# Nanobody mutants against a Planctomycetia winged helix-turn-helix protein

The target was a winged helix-turn-helix domain-containing protein from Planctomycetia.

Target sequence: MSAEIESHQVESIGVVAGVVWQYLSEHEPVTLSKLSREIEAPRDLVMQAVGWLGREGKIEFHQGSRSKLISLVKE

Starting nanobody, numbered sequentially: QVQLQESGGGLVQAGGSLRLSCAVSGSTSDIFSLDWYRQAPGKQRELVASLSSFDGPTYADSVKGRFTITRDNAKNTVYLQMNSLKPEDTAVYYCHAQRLERGSRLRLSSYWGQGTQVTVSS

All structures were predicted, and every effect described here reflects a computed assessment of the interface rather than a measurement.

## CDR2 and the target's helical surface

The first mutant combined p.Phe54Met and p.Thr58Phe in CDR2 with p.Ser110Asn in CDR3, and the predicted effect was negative. Binder Phe54 had rested against target Ala17, Gly18, Trp21 and Leu53, whereas the other two positions had no stable contacts. The mutant could not be placed reliably, leaving the cause unresolved, and the starting design remained the parent sequence.

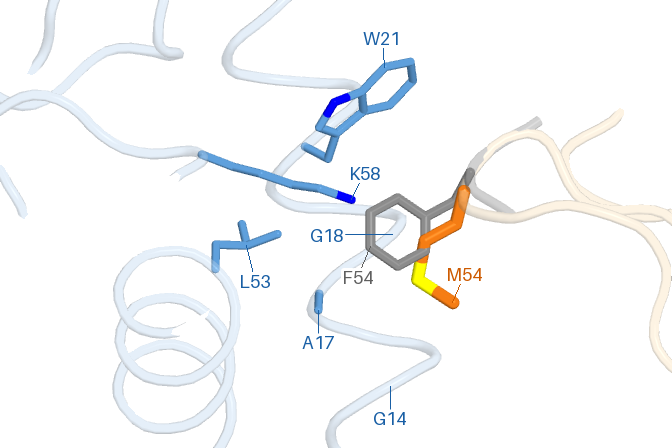
The p.Phe54Met mutation overlaid on the parent pose near target Ala17, Gly18, Trp21 and Leu53, with the old side chain gray, the new one orange and target residues blue. Here and below, any dashes link polar atoms that lie close in one sampled model; a bond that most other predictions lack is treated as absent in the text.

With p.Phe54Glu, p.Ser104Thr and p.Arg107Met, the modelled interface deteriorated, and no dependable pose emerged. Binder Ser104 had only grazed target Glu38, but Arg107 had formed a salt bridge with target Glu40. Losing that charge pair, or bringing a carboxylate to the nonpolar patch beneath binder position 54, may have been costly.

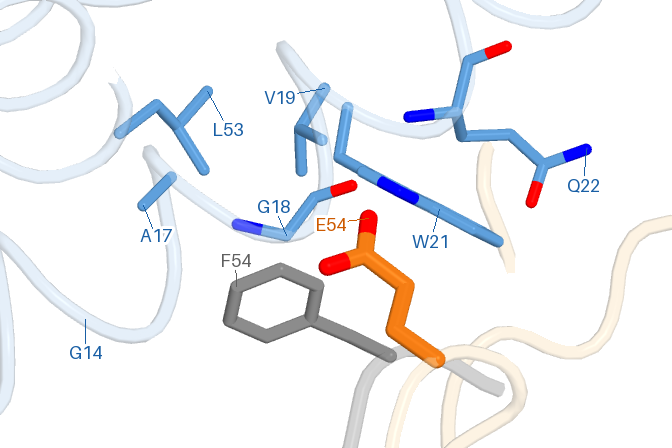
The p.Phe54Glu mutation superimposed on the parent pose beside target Ala17, Trp21 and Leu53.

The pair p.Phe54Ser and p.Leu100Ala was predicted to be damaging. Both shortened hydrophobic side chains, one facing the target's Trp21 patch and the other its Gln22. Reduced burial could explain why the binding mode became uncertain.

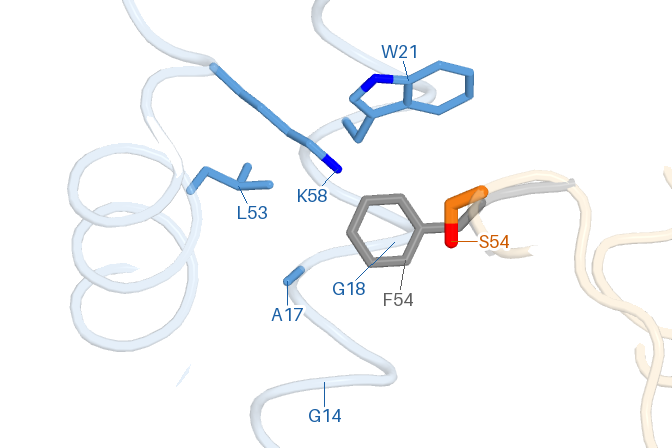
The p.Phe54Ser mutation laid onto the parent pose near target Gly18, Trp21 and Leu53.

## CDR3 around target Val19 and Glu26

For p.Leu106Ser with p.Leu108Ile, the predicted effect was negative, and the pose was unresolved. Both binder leucines had touched target Val19, while Leu106 also met Tyr23 and paired its backbone with that of target Glu38 and Glu40. Serine can still form backbone hydrogen bonds, so lost nonpolar surface was a plausible cause, although isoleucine's different branching may have contributed.

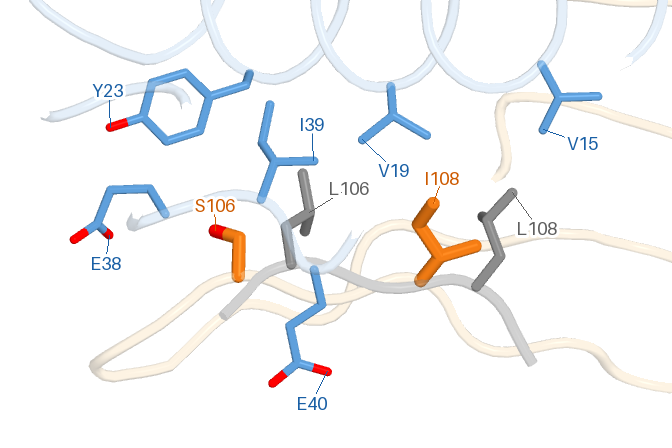
The p.Leu106Ser and p.Leu108Ile mutations with target Val19, Tyr23, Glu38 and Glu40.

Combining p.Ser53Asn, p.Leu100Glu and p.Arg102Ser was predicted to be damaging. Binder Ser53 had been marginal, but Leu100 had lain against target Gln22 and Arg102 had formed a salt bridge with Glu26. Removing a positive charge and adding a negative one near that glutamate was probably unfavorable, though no trustworthy pose was available to confirm this.

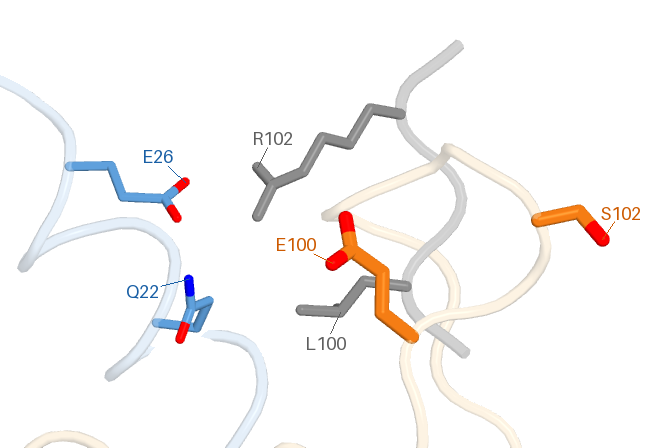
The p.Leu100Glu and p.Arg102Ser mutations beside target Gln22 and Glu26.

## CDR2 and the neighborhood of target Trp21

When p.Thr58Phe was tested alone, the modelled interface deteriorated. Binder Thr58 had no persistent contact and the mutant had no reliable pose, so contacts offered no explanation. This mutation could by itself have accounted for the first mutant's result. The parent sequence was still the starting design.

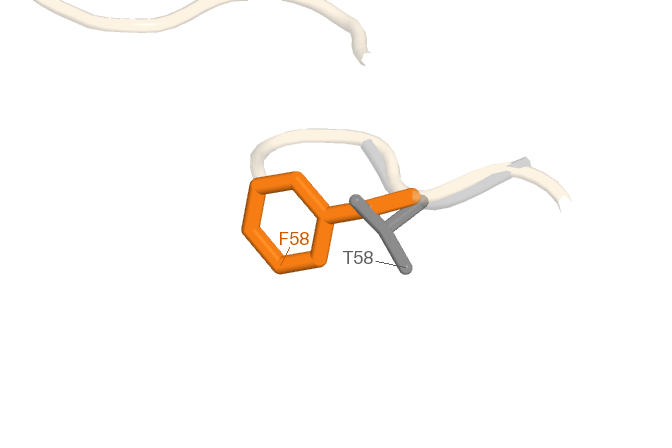
The p.Thr58Phe mutation overlaid on the parent pose, with no target residue near enough to be drawn.

The combination of p.Ser52Thr, p.Phe54Met and p.Gln98Phe was predicted to be advantageous and became the parent sequence. In CDR3, Phe98 reached target Val15, giving a previously unengaged position a hydrophobic partner. Binder Met54 lay against target Trp21 and Lys58, while Thr52 made no stable contact. Binder Phe32 and Ser53 also engaged Trp21, although Asp55 approached the like-charged target Glu56. The new Val15 contact was a plausible benefit, but no mutation was isolated.

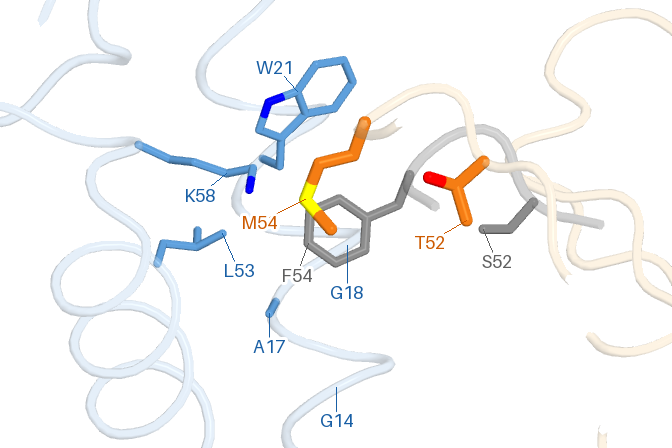
The p.Phe54Met and p.Ser52Thr mutations near target Gly18, Trp21 and Lys58.

The predicted effect of p.Ser53Tyr was negative. The tyrosine touched target Gly18 as well as Trp21, but the pose shifted. Binder Phe32 moved from Trp21 to Val19, Leu100 moved from Gln22 to Val19, and Asp55 lost a salt bridge with target Lys58. The bulky ring apparently gained its contact at its neighbors' expense, and serine was retained.

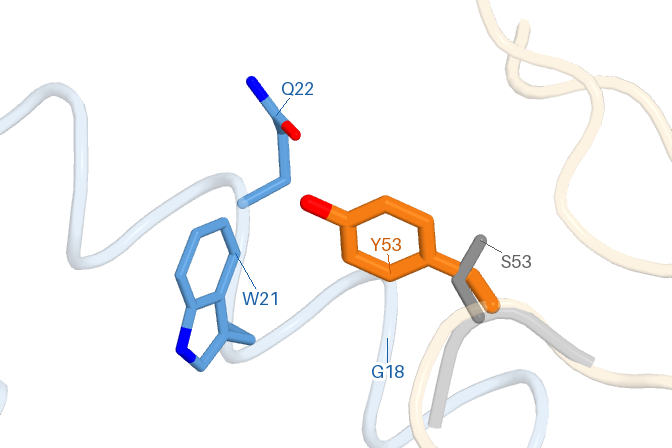
The p.Ser53Tyr mutation beside target Gly18, Trp21 and Gln22, with the old binder laid onto the new pose.

## CDR3 beside target Tyr23

With p.Leu106Tyr and p.Ser110Asn, the modelled interface improved, and both entered the parent sequence. Binder Tyr106 preserved the leucine's backbone pairing and its contacts with target Val19 and Tyr23, while adding contacts with His27 and Ile39 and a hydrogen bond to Glu26. The pose shifted, separating binder Asp55 from target Glu56 and moving Phe32 from Trp21 toward Val19 and Gln22. Since Asn110 had no stable partner, the tyrosine's longer reach and hydroxyl were the likelier contributors.

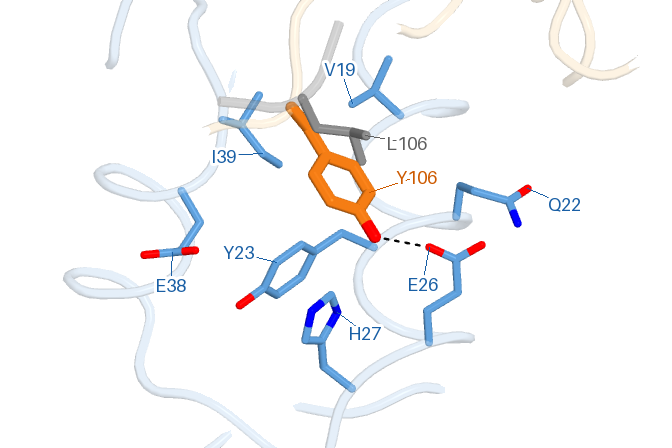
The p.Leu106Tyr mutation among target Val19, Tyr23, Glu26, His27 and Ile39.

## CDR1 and CDR2 along target Glu11 to Val19

Together, p.Thr52His, p.Asp55Gly and p.Thr58Phe had a positive predicted effect and were carried forward. Binder His52 kept the contacts with target Gly14 and Val15 that threonine had by then acquired, and added target Trp52, which binder position 55 ceased to touch. Binder Phe58 met target Glu11. The same phenylalanine had been unfavorable in the starting design, so its effect may have depended on the altered pose, or been outweighed by the accompanying mutations.

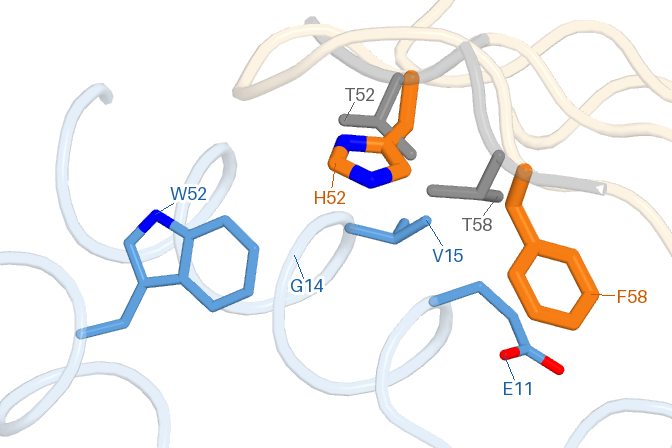
The p.Thr52His and p.Thr58Phe mutations with target Glu11, Gly14, Val15 and Trp52.

In CDR1, p.Phe32Leu was predicted to be advantageous and joined the parent sequence. Leucine still covered target Gly18 and Val19 but released Gln22, which gained a hydrogen bond from binder Arg102. Binder Met54 also gained contact with target Trp21, and Leu108 with Ile5. A smaller hydrophobic side chain seemingly let the surrounding loops settle more closely.

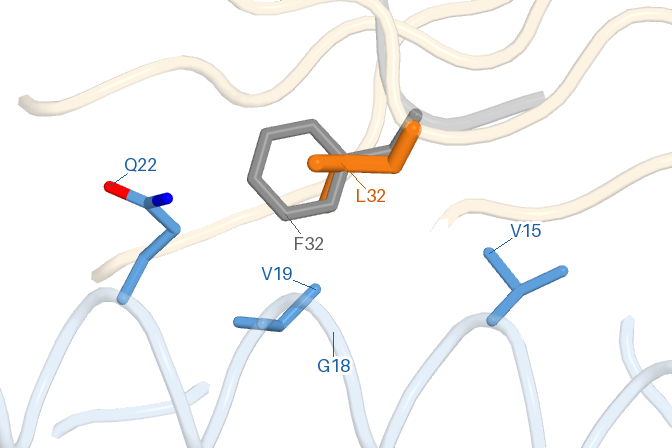
The p.Phe32Leu mutation near target Gly18, Val19 and Gln22.

With p.Leu32Thr and p.His96Phe, the modelled interface deteriorated. Binder Thr32 no longer held target Gly18 and Val19, and the Arg102 hydrogen bond to Gln22 and the Leu108 contact with Val15 disappeared. Neither residue at binder position 96 engaged the target consistently. Threonine was probably too short and polar, although an indirect effect of Phe96 could not be excluded.

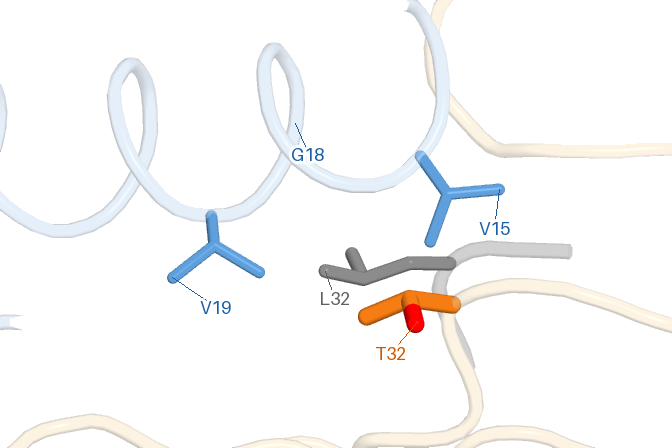
The p.Leu32Thr mutation beside target Val15, Gly18 and Val19.

## The contacts of CDR2 and CDR3

The predicted effect of p.Tyr106Val was strongly negative, and no credible pose remained. Valine could offer neither a ring to span target Val19, Tyr23 and His27 nor a hydroxyl for Glu26. This single mutation indicated that the interface depended heavily on the side chain at binder position 106.

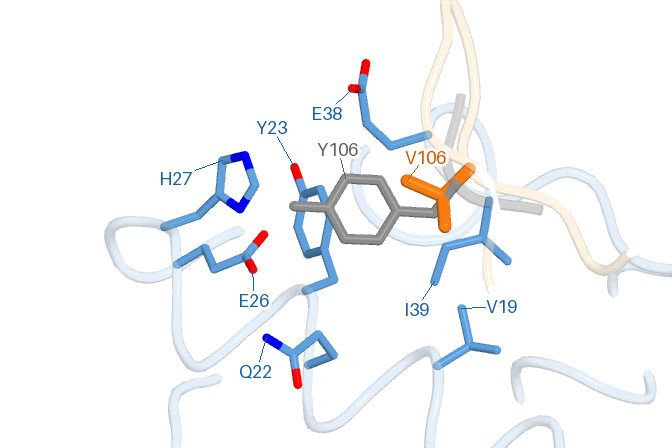
The p.Tyr106Val mutation with target Val19, Tyr23, Glu26 and His27.

The p.His52Asn mutation was predicted to be tolerated, leaving the interface about as favorable as before. Asparagine retained target Gly14 but lost Val15 and Trp52, suggesting that those two histidine contacts contributed little. The parent sequence kept histidine.

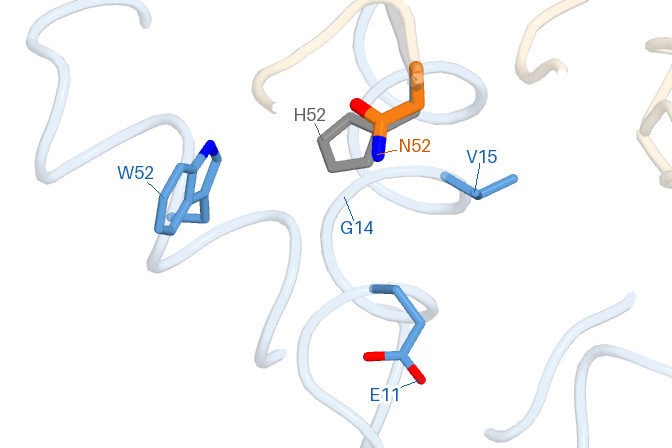
The p.His52Asn mutation near target Gly14, Val15 and Trp52.

A mutant carrying p.Met54Phe, p.Phe98Met and p.Leu108Phe was predicted to be severely damaging. Binder Phe54 added target Trp52 and Leu53 and a backbone hydrogen bond to Lys58. However, binder positions 98 and 108 both lost target Ile5, and Phe58 exchanged Glu11 for Trp52. Gains around one residue apparently failed to offset losses near the target's N-terminus.

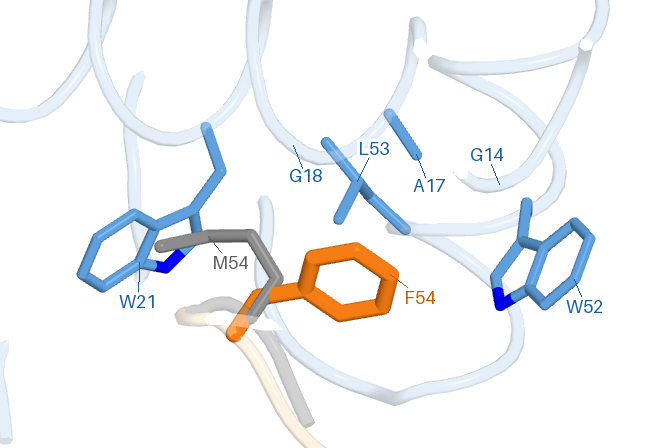
The p.Met54Phe mutation beside target Trp21, Trp52 and Leu53, with the old binder superimposed on the new pose.

For p.Met54Asn, p.Phe58Asn and p.Phe98Met, the predicted effect was negative. Binder Asn54 left target Ala17, Gly18 and Trp21 and only brushed Glu56 and Lys58. Binder Asn58 lost target Glu11, and Met98 kept Val15 without reaching Ile5. Nonpolar contact thus diminished at all three sites, and their contributions could not be separated.

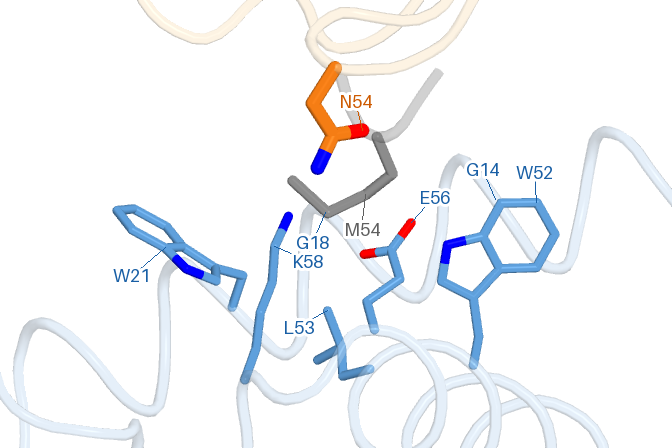
The p.Met54Asn mutation with target Gly18, Trp21, Glu56 and Lys58.

With p.Met54Phe and p.Tyr106Ile, the modelled interface deteriorated sharply. Binder Ile106 maintained the backbone pairing and touched target Tyr23, but lost Val19, His27 and the Glu26 hydrogen bond. Binder Phe54 again gained target Leu53 and Lys58, while His52 disengaged. Given the valine result, removing tyrosine was probably a major cause, although phenylalanine may also have suited this pose poorly.

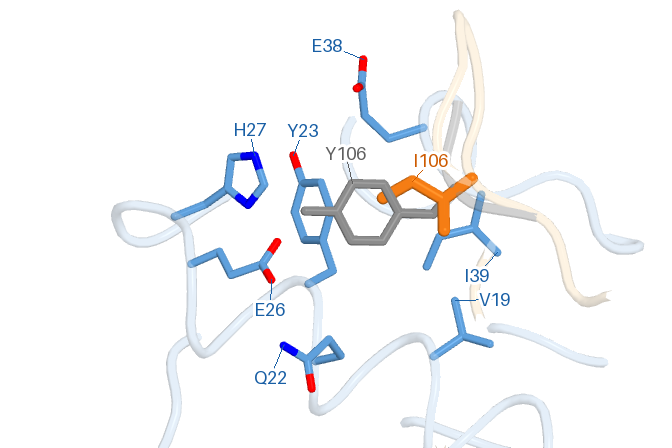
The p.Tyr106Ile mutation among target Val19, Tyr23, Glu26 and His27.

## The resulting interface

The best design overall was the parent sequence established by p.Phe32Leu. Its interface was confidently modelled and far more favorable than the original. It differed from the start by p.Phe32Leu, p.Ser52His, p.Phe54Met, p.Asp55Gly, p.Thr58Phe, p.Gln98Phe, p.Leu106Tyr and p.Ser110Asn.

Final sequence: QVQLQESGGGLVQAGGSLRLSCAVSGSTSDILSLDWYRQAPGKQRELVASLHSMGGPFYADSVKGRFTITRDNAKNTVYLQMNSLKPEDTAVYYCHAFRLERGSRYRLSNYWGQGTQVTVSS

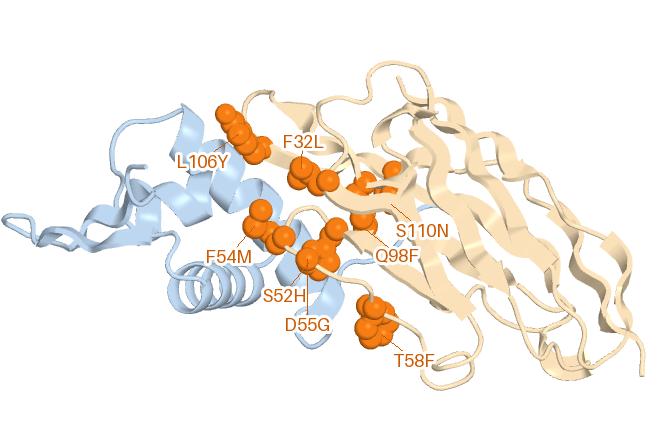
The final complex, with the target pale blue, the binder pale orange and side chains that differ from the start as orange spheres.

The predictions favored nonpolar coverage of the target helix bearing Val15, Gly18, Val19 and Trp21. The binder supplied this through a compact leucine at 32, a flexible methionine at 54 and leucine at 100, with Phe98 and Leu108 extending to target Ile5. The clearest preference was for tyrosine at binder position 106, which combined ring contacts and a hydrogen bond to target Glu26 with backbone pairing to Glu38 and Glu40. Binder Arg102 complemented target Gln22 and Glu26, and Arg105 hydrogen-bonded to the backbone of target Arg37 and Ile39, though neither arginine was tested alone.

At the periphery, binder position 52 accepted histidine or asparagine, and Phe58 appeared only in a favorable design where it reached target Glu11. The predictions argued against small or β-branched residues at binder position 106 and a bulky ring at 53. Less directly, since these mutations came in combinations, they disfavored polar residues at 32 and 54, a small or acidic residue at 100, and loss of the contacts with target Ile5.